# Fitting a nanobody to helices and strands of a DUF3828 protein

How can one binder cover a surface that is greasy in one place and charged just beside it? This site joins helices bearing methionine, leucine and tyrosine to a strand bearing glutamates. Shielding nonpolar groups from water is generally favourable, whereas burying a carboxylate is costly unless it finds new partners.

The target is a DUF3828 domain-containing protein from Idiomarinaceae, possibly just one domain of it: MGHKTSQENQSKMHAALSFYYAIYREGDINKAKSFTTDRLAKLLTHYGSASAIQRYVLNRYFDSVEIEIDPTSFTQYLNRENEQRVTLVFQGTYNGEQVKDRRDIVLVREKEGWLVDQILDPRYRP

The binder starts as this nanobody: QVQLVESGGGLVQPGRSLRLSCAASGYPLEFIITAWYRQAPGKQRELVASIAFSGTTKYADSVKGRFTISRDNGKNTVYLQMNSLKPEDTAVYYCNVRTLDYWGQGTQVTVSS

Co-folded model of the target and the binder:
């Protein structure tokens, strides 16, 4: 593991988590868009609120949530030079009940760094 | 592969303090939820404290106000500061990365006069 690979993996993990925390904890769509490709940013703008994005783009609400990266993402999925699939694990509550969820996203490398490009449908999980 | 090593346990008198360390290699702890558990003889393992990416911490009621979990991302280490120790805190303390079911070997804390 060279330092370059470690820095790139940390950049991917930071972008993934910062995107989701911006939506679920901060309600800050502009911050969320700063971690996304233009394609995903346009989708977020279309829906226009954190609540709508949670409903129609992310398909999940939480009253409270903490989010982590599944480290096996980096050994489980094919690692392409400009594309990385990552699994996030959600530990939260909704309507007084504990809820857990797992979602995959795809990050792509652009000139300024790694950005969230796709939020995968849960049915694509093995 | 993630490896977790606990240290800092020992034998201390009631009212004293200890600081436990959980040093990790193979994965940065910043991006996962890390927890301290403890298990006393004859009892089930129980959650003591946890810390998440956001910095949000959670504590068992029995240790609130006495124990503090913290993380040093530069050292890839999570700490448990245990103040005002009581005999009922006597246990083996384990560091855990919950999502991957990785556990350290444990460090013994014994609080006895």
């Amino acid at each position: 593991m060279g330092h370059k690979t470690s820095q790139e993996n940390q950049s991917k993990m930071h972008a993934a988590l910062s995107f989701y925390y911006a939506i679920y904890r901060e309600g800050d769509i502009n911050k969320a868009k700063s971690f996304t490709t233009d394609r995903l940013a346009k989708l977020l703008t279309h829906y226009g609120s954190a609540s709508a994005i949670q409903r129609y783009v992310l398909n999940r609400y939480f009253d409270s949530v903490e989010i982590e990266i599944d480290p096996t993402s980096f050994t489980q999925y094919l690692n392409r030079e400009n594309e990385q699939r990552v699994t996030l694990v959600f530990q939260g509550t909704y309507n007084g009940e504990q809820v857990k969820d797992r979602r995959d996203i795809v990050l792509v490398r652009e000139k300024e760094g790694w950005l969230v490009d796709q939020i995968l449908d849960p049915r694509y999980r093995p | 592969q993630v490896q977790l090593v606990e240290s800092g346990g020992g034998l201390v008198q009631p009212g004293r303090s200890l600081r436990l360390s959980c040093a990790a290699s193979g994965y940065p702890l910043e991006f996962i939820i890390t927890a301290w558990y403890r298990q006393a003889p004859g009892k089930q393992r129980e959650l003591v404290a946890s810390i998440a990416f956001s910095g949000t911490t959670k504590y068992a009621d029995s240790v609130k106000g006495r124990f503090t979990i913290s993380r040093d991302n530069g050292k890839n280490t999570v700490y448990l500061q245990m103040n005002s120790l009581k005999p009922e805190d006597t246990a083996v303390y384990y560091c855990n990365v919950r999502t991957l079911d990785y556990w350290g070997q444990g460090t013994q804390v014994t609080v006895s006069s």

All structures and binding outcomes here come from computation, and none is measured. Numbering runs sequentially along each chain, without an antibody scheme. Each variant is built on, and compared with, the parent sequence, the best design up to that point. Replacements are always in the binder.

## The binder's loops against the target's helical surface

Is F53L a predicted gain, a loss, or neutral for binding?

Result: A large loss. In the parent sequence, F53 of CDR2 rests against the target's helical L17 and Y21. With leucine, no reliable pose emerges. Both side chains are hydrophobic, so this patch probably favours the breadth of an aromatic ring.

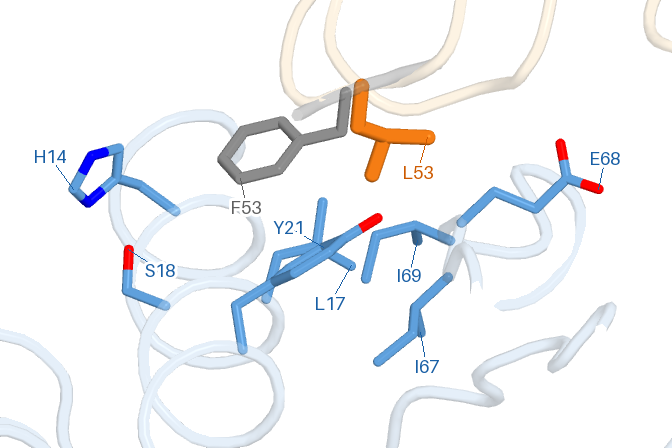
F53L laid onto the parent's pose near target L17 and Y21, with the old side chain gray, the new one orange and target residues blue. Each close-up shows one of several predicted models, with close polar atoms joined by dashes; some don't hold up in repeat predictions, and the text doesn't count them.

What does P28L+F53W do to predicted recognition of the target?

Result: Recognition improves. The binder's W53 keeps target L17 and Y21 and also reaches S18, as a larger ring might. In CDR1, P28 touches target M13, whereas L28 lies against T5 and Q10. Either replacement could be responsible, and both enter the parent sequence.

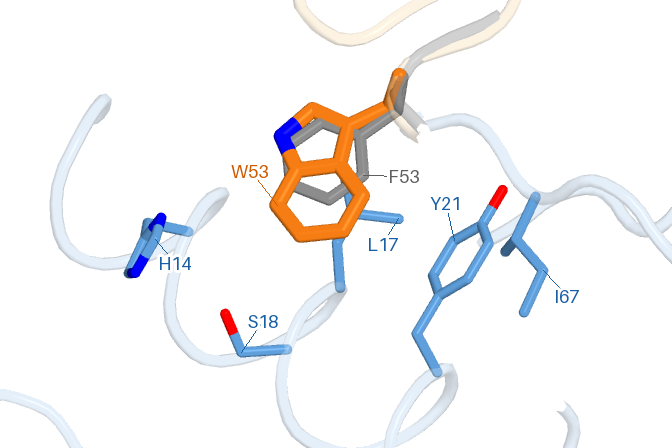
F53W beside target L17, S18 and Y21.

## CDR1 and CDR3 along the target's strand

How should we characterise the predicted outcome of T99K+L100V?

Result: Severely impaired binding. In the parent's CDR3, T99 hydrogen-bonds to target E68 and packs against E68 and V89, while L100 meets target P71. The variant cannot be placed with confidence. Lysine might seem a natural partner for glutamate, but it may be too long here, or valine too short. We keep the parent.

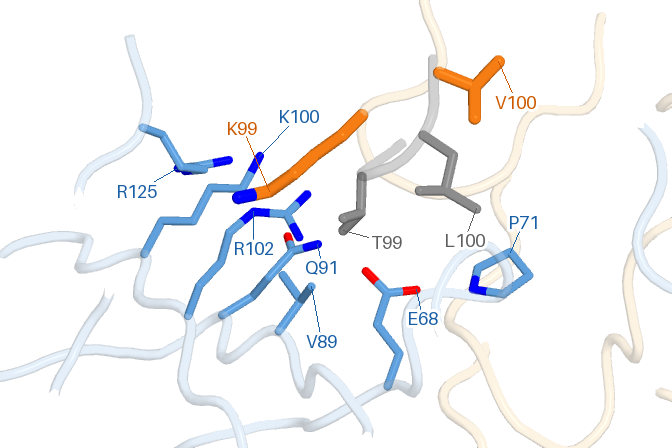
T99K+L100V laid onto the parent's pose near target E68, P71 and V89.

Is predicted binding lower or higher after Y27L+L100I?

Result: Higher. The binder's Y27 packs against target M13 and P71 and hydrogen-bonds to the I69 backbone, yet L27 makes no lasting contact. Its I100 meets target P71 just as leucine does. The contacts do not explain the gain, and we carry both replacements forward.

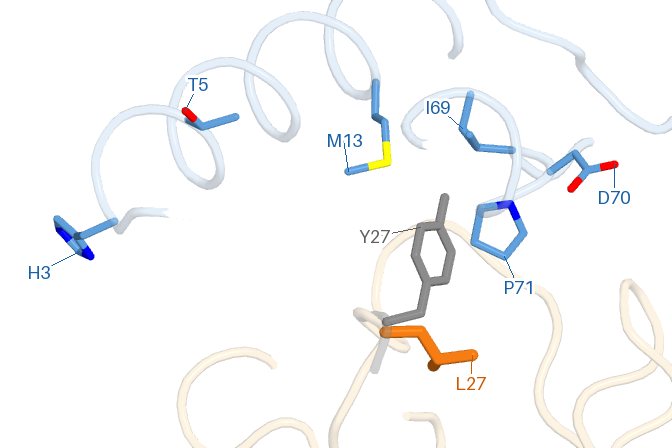
Y27L near target M13, I69 and P71.

Would I32W+T99L be expected to lose grip on the target?

Result: Yes, its grip would loosen sharply. The binder's I32 only grazes target E68 and I69, and T99 lies against E68. The variant has no dependable pose. Tryptophan may crowd the strand, or leucine may sit poorly against a carboxylate, and we cannot separate the two.

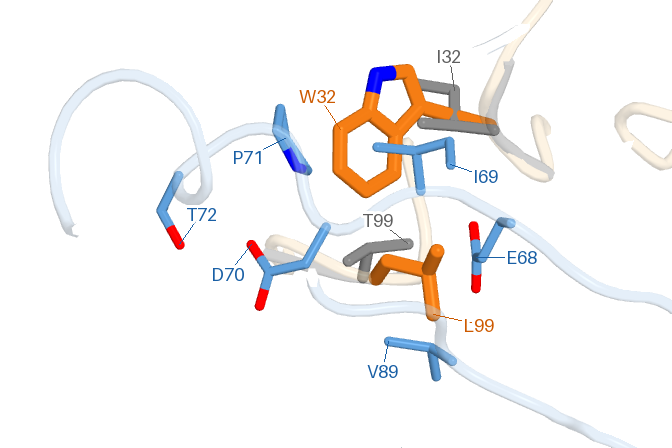
I32W+T99L laid onto the parent's pose near target E68, I69 and P71.

## CDR2 and CDR3 around the target's glutamates

Does the model make A52H+W53N a gain, a loss, or neutral?

Result: A large loss. The parent's A52 sits against target E66, and its W53 covers L17 and Y21. No convincing complex forms once the first grows and the second becomes small and polar. Losing the ring fits the lesson of F53L, although histidine may also be at fault.

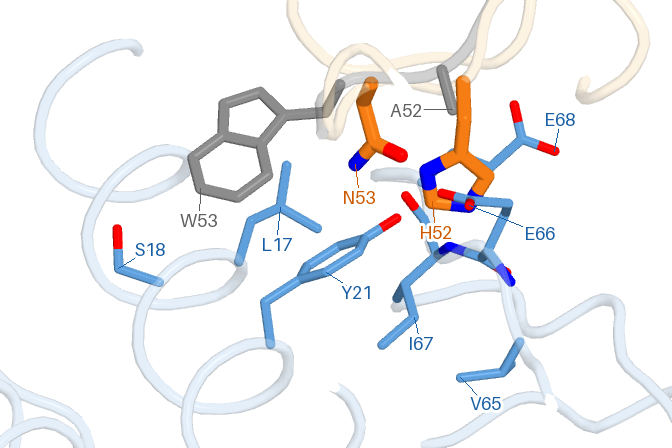
A52H+W53N laid onto the parent's pose near target L17, Y21 and E66.

How does A52N alone affect predicted recognition?

Result: Recognition suffers badly. Asparagine could in principle donate a hydrogen bond to target E66, but the modelled pose becomes unreliable even with the binder's W53 intact. Alanine's methyl group probably fills a space too tight for more.

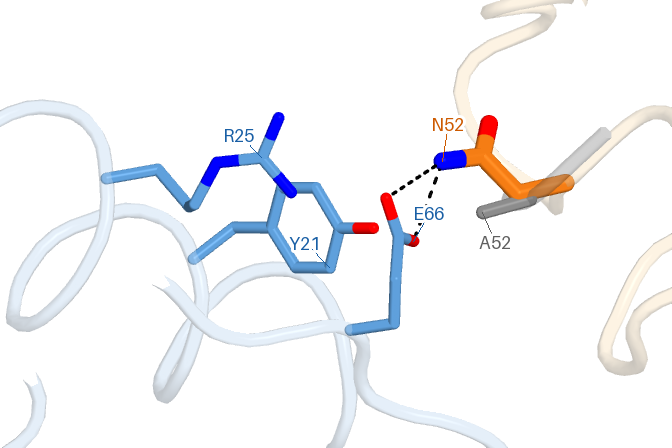
A52N near target Y21, R25 and E66.

What binding outcome is predicted for D101N?

Result: Essentially unchanged binding. Neither aspartate nor asparagine at this CDR3 position holds a steady contact with the target, which probably explains why removing the charge matters little. The parent keeps D101.

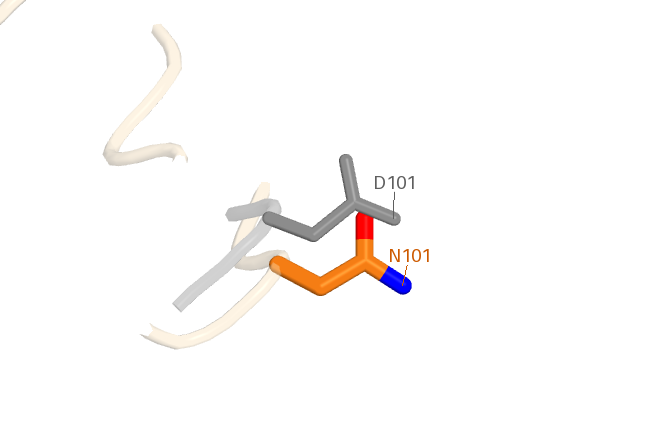
D101N, with no target residue close enough to be drawn.

Does T56P leave computed binding lower or higher?

Result: Far lower. The binder's T56 hydrogen-bonds to target R25 and E66 and also packs against E66. With proline, the model finds no trustworthy pose. Proline has neither a hydroxyl nor a backbone NH, and it restricts the chain, so both bonding and loop shape may suffer.

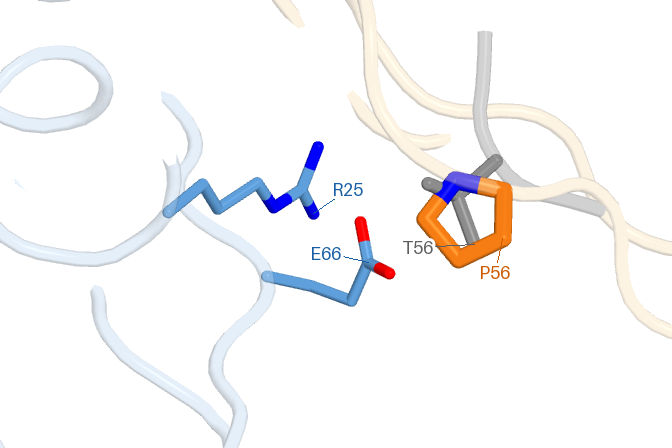
T56P near target R25 and E66.

If I32F+R98P were made, would its predicted grip loosen?

Result: Yes, greatly. In the parent sequence, R98 forms a salt bridge with target E68, and I32 brushes E68 and I69. The variant's placement is uncertain. The missing bridge, proline's constraint on CDR3 and a bulkier residue at 32 are all possible causes.

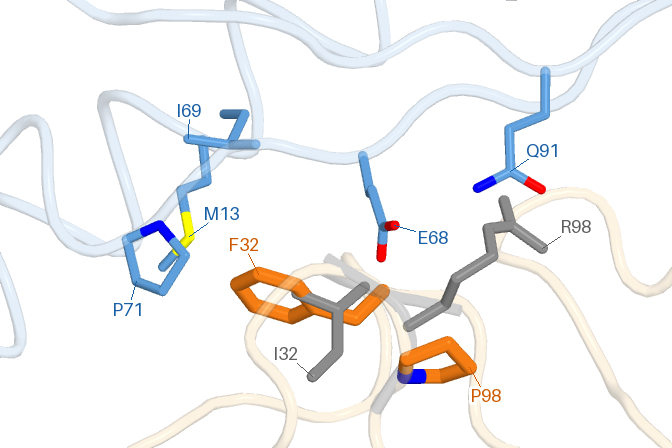
I32F+R98P near target E68, I69 and P71.

Which label fits S54T in the predictions: gain, loss, or neutral?

Result: Loss, and a large one. The binder's S54 touches target Y21 and hydrogen-bonds to E66. Threonine keeps the Y21 contact but loses the bond, and the binder's T56 stops packing against E66. The added methyl seems enough to disturb this snug polar arrangement.

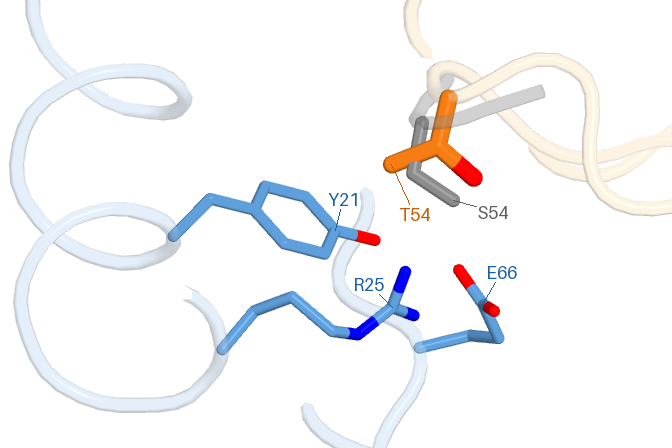
S54T near target Y21, R25 and E66.

What is the modelled effect of R98T on recognition?

Result: Recognition improves, and T98 joins the parent sequence. The salt bridge to target E68 disappears and threonine makes no steady contact, so the contacts offer no explanation. An exposed salt bridge can be worth little once water is displaced and a flexible side chain is fixed. This also makes the lost bridge an unlikely sole cause for I32F+R98P.

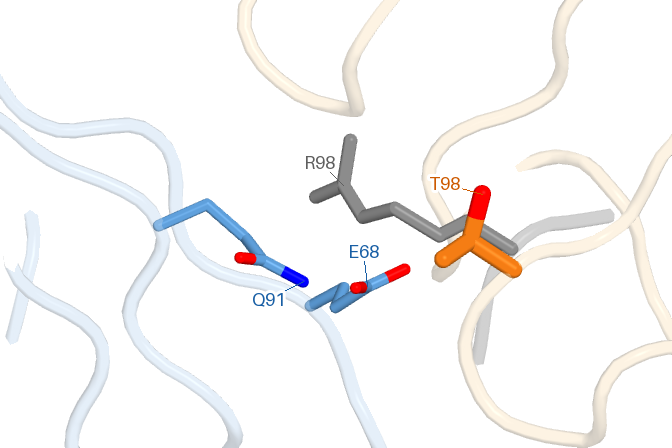
R98T near target E68 and Q91.

## The CDR1 contacts and their neighbours

How would we describe the computed outcome of I33L+I100L?

Result: Strongly impaired binding. The binder's I33 makes a backbone hydrogen bond to target E68 and packs against E68 and Q91. Leucine keeps the bond but loses the packing, while the binder's I32 settles against target P71. L100 still meets P71, so the contacts point toward position 33 without isolating it.

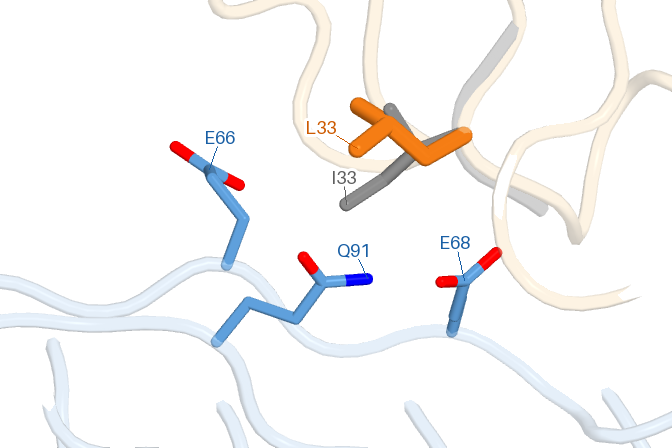
I33L near target E66, E68 and Q91.

After F31Q+T99R, is binding predicted to be lower or higher?

Result: Much lower. The parent's F31 nestles among target Q10, M13, H14, L17 and I69, and its backbone hydrogen-bonds to that of I69. Its T99 rests against target E68. The variant yields no credible pose. Glutamine is probably a poor filling for this largely nonpolar pocket, though the long arginine may contribute.

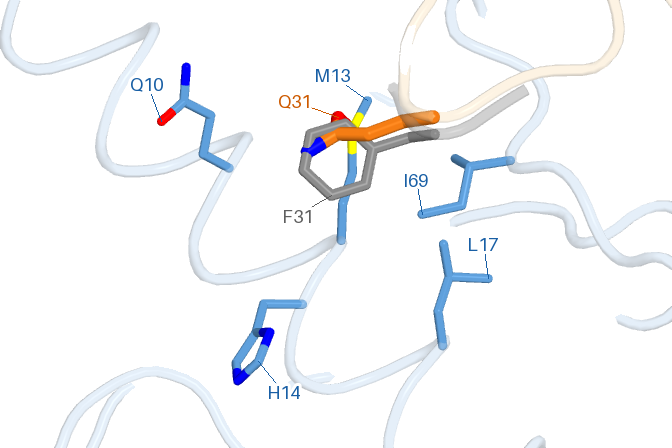
F31Q near target Q10, M13, H14, L17 and I69.

Would I33S cost the binder its modelled grip?

Result: Yes, its grip would weaken greatly. Serine preserves the backbone bond to target E68 but gives up the packing on E68 and Q91, and the binder's I32 again moves against target P71. Here the replacement stands alone, so the backbone bond is evidently not enough.

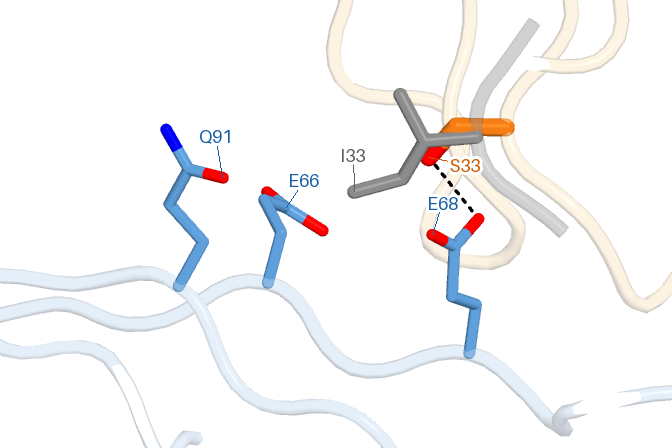
I33S near target E66, E68 and Q91.

Is I33Y computed as a gain, a loss, or neutral?

Result: A large loss. Tyrosine shows the same pattern as serine: the bond to target E68 stays, packing on E68 and Q91 goes, and the binder's I32 meets target P71. Since smaller and larger side chains both fare badly, shape probably matters more than bulk.

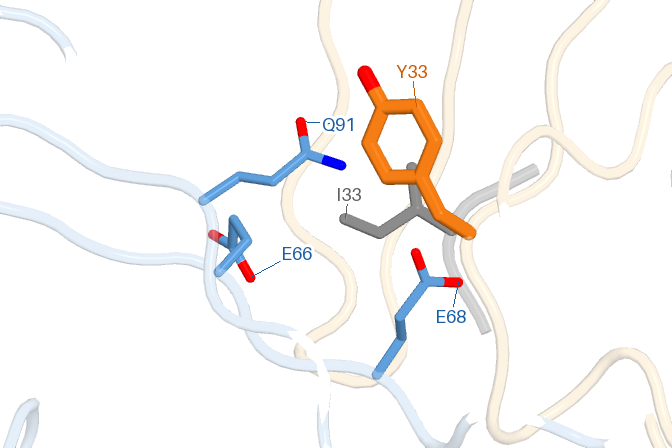
I33Y near target E66, E68 and Q91.

What happens to predicted recognition with I33F+I100T?

Result: Recognition suffers greatly. The binder's F33 retains the backbone bond and packing at target E68 but misses Q91, while T100 still touches P71. New contacts, from the binder's L28 to target M13 and its I32 to P71, do not compensate. Threonine may share the blame, but every replacement tried at 33 loses the Q91 contact.

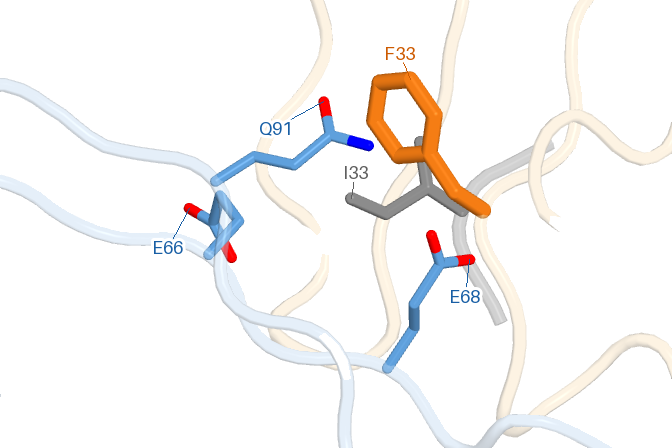
I33F near target E66, E68 and Q91.

How does the model characterise binding after F31V?

Result: Heavily impaired. Of phenylalanine's target partners, valine keeps only M13, and it lies against P71 and F74 instead. The backbone bond to target I69 vanishes, as does the contact between the binder's L28 and target Q10. The ring apparently holds CDR1 in place in a way that a small hydrophobic group cannot.

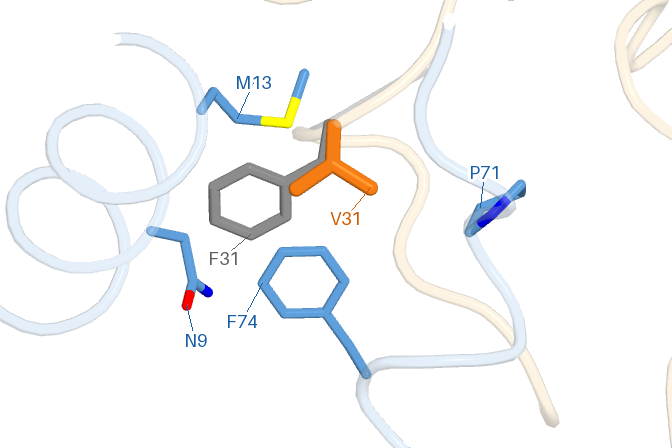
F31V near target M13, P71 and F74, with the old binder laid onto the new pose.

Is expected binding lower or higher with T56S+I100Y?

Result: Lower. The binder's S56 keeps the hydrogen bonds to target R25 and E66 but loses threonine's packing on E66. Its Y100 keeps target P71 and adds packing and a hydrogen bond at T72, the latter to the backbone. The missing methyl or the larger ring could be the cost, and the parent stays.

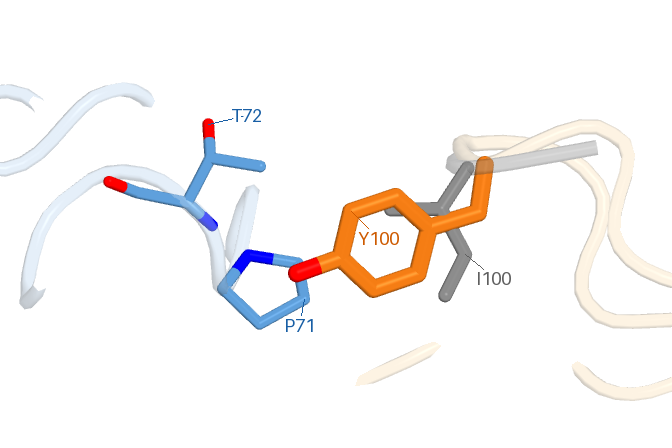
I100Y near target P71 and T72.

## What this target asks of a binder

The best design carries Y27L+P28L+F53W+R98T+L100I, has a confidently modelled interface, and is predicted to bind far better than the starting nanobody: QVQLVESGGGLVQPGRSLRLSCAASGLLLEFIITAWYRQAPGKQRELVASIAWSGTTKYADSVKGRFTISRDNGKNTVYLQMNSLKPEDTAVYYCNVTTIDYWGQGTQVTVSS

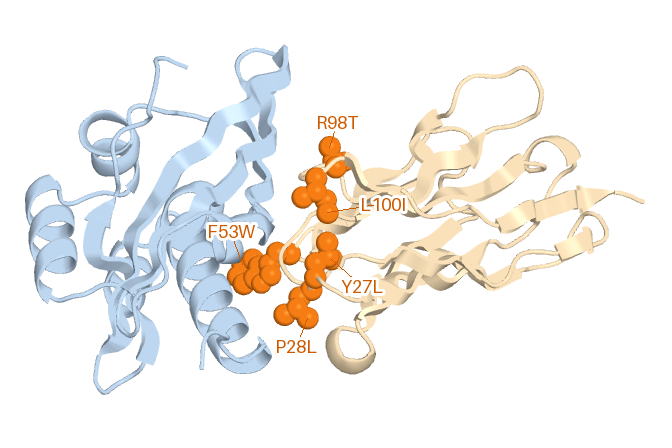
The whole final complex, target pale blue and binder pale orange, with side chains that differ from the start as orange spheres.

On the helical surface, the predictions favour aromatic rings at two binder positions: phenylalanine at 31, among target M13, H14 and L17, and tryptophan or phenylalanine at 53, against target L17 and Y21. Along the strands they favour isoleucine at binder position 33, packing on target E68 and Q91. Around target E66 they favour compact binder residues, with alanine at 52 and hydrogen-bonding serine and threonine at 54 and 56.

The binder's T99 against target E68, I100 against P71 and L28 against Q10 complete the interface, although none of these positions is varied alone. The binder needs neither Y27 nor a salt bridge from R98 for its best predicted result.

The predictions argue against small aliphatic substitutes for the two rings, extra bulk at binder positions 52 and 54, proline at 56, and reshaping 33. Larger residues at 32 and 99 also fare badly, though only in pairs. Above all, the predictions favour a close fit over simply adding contacts or opposite charges.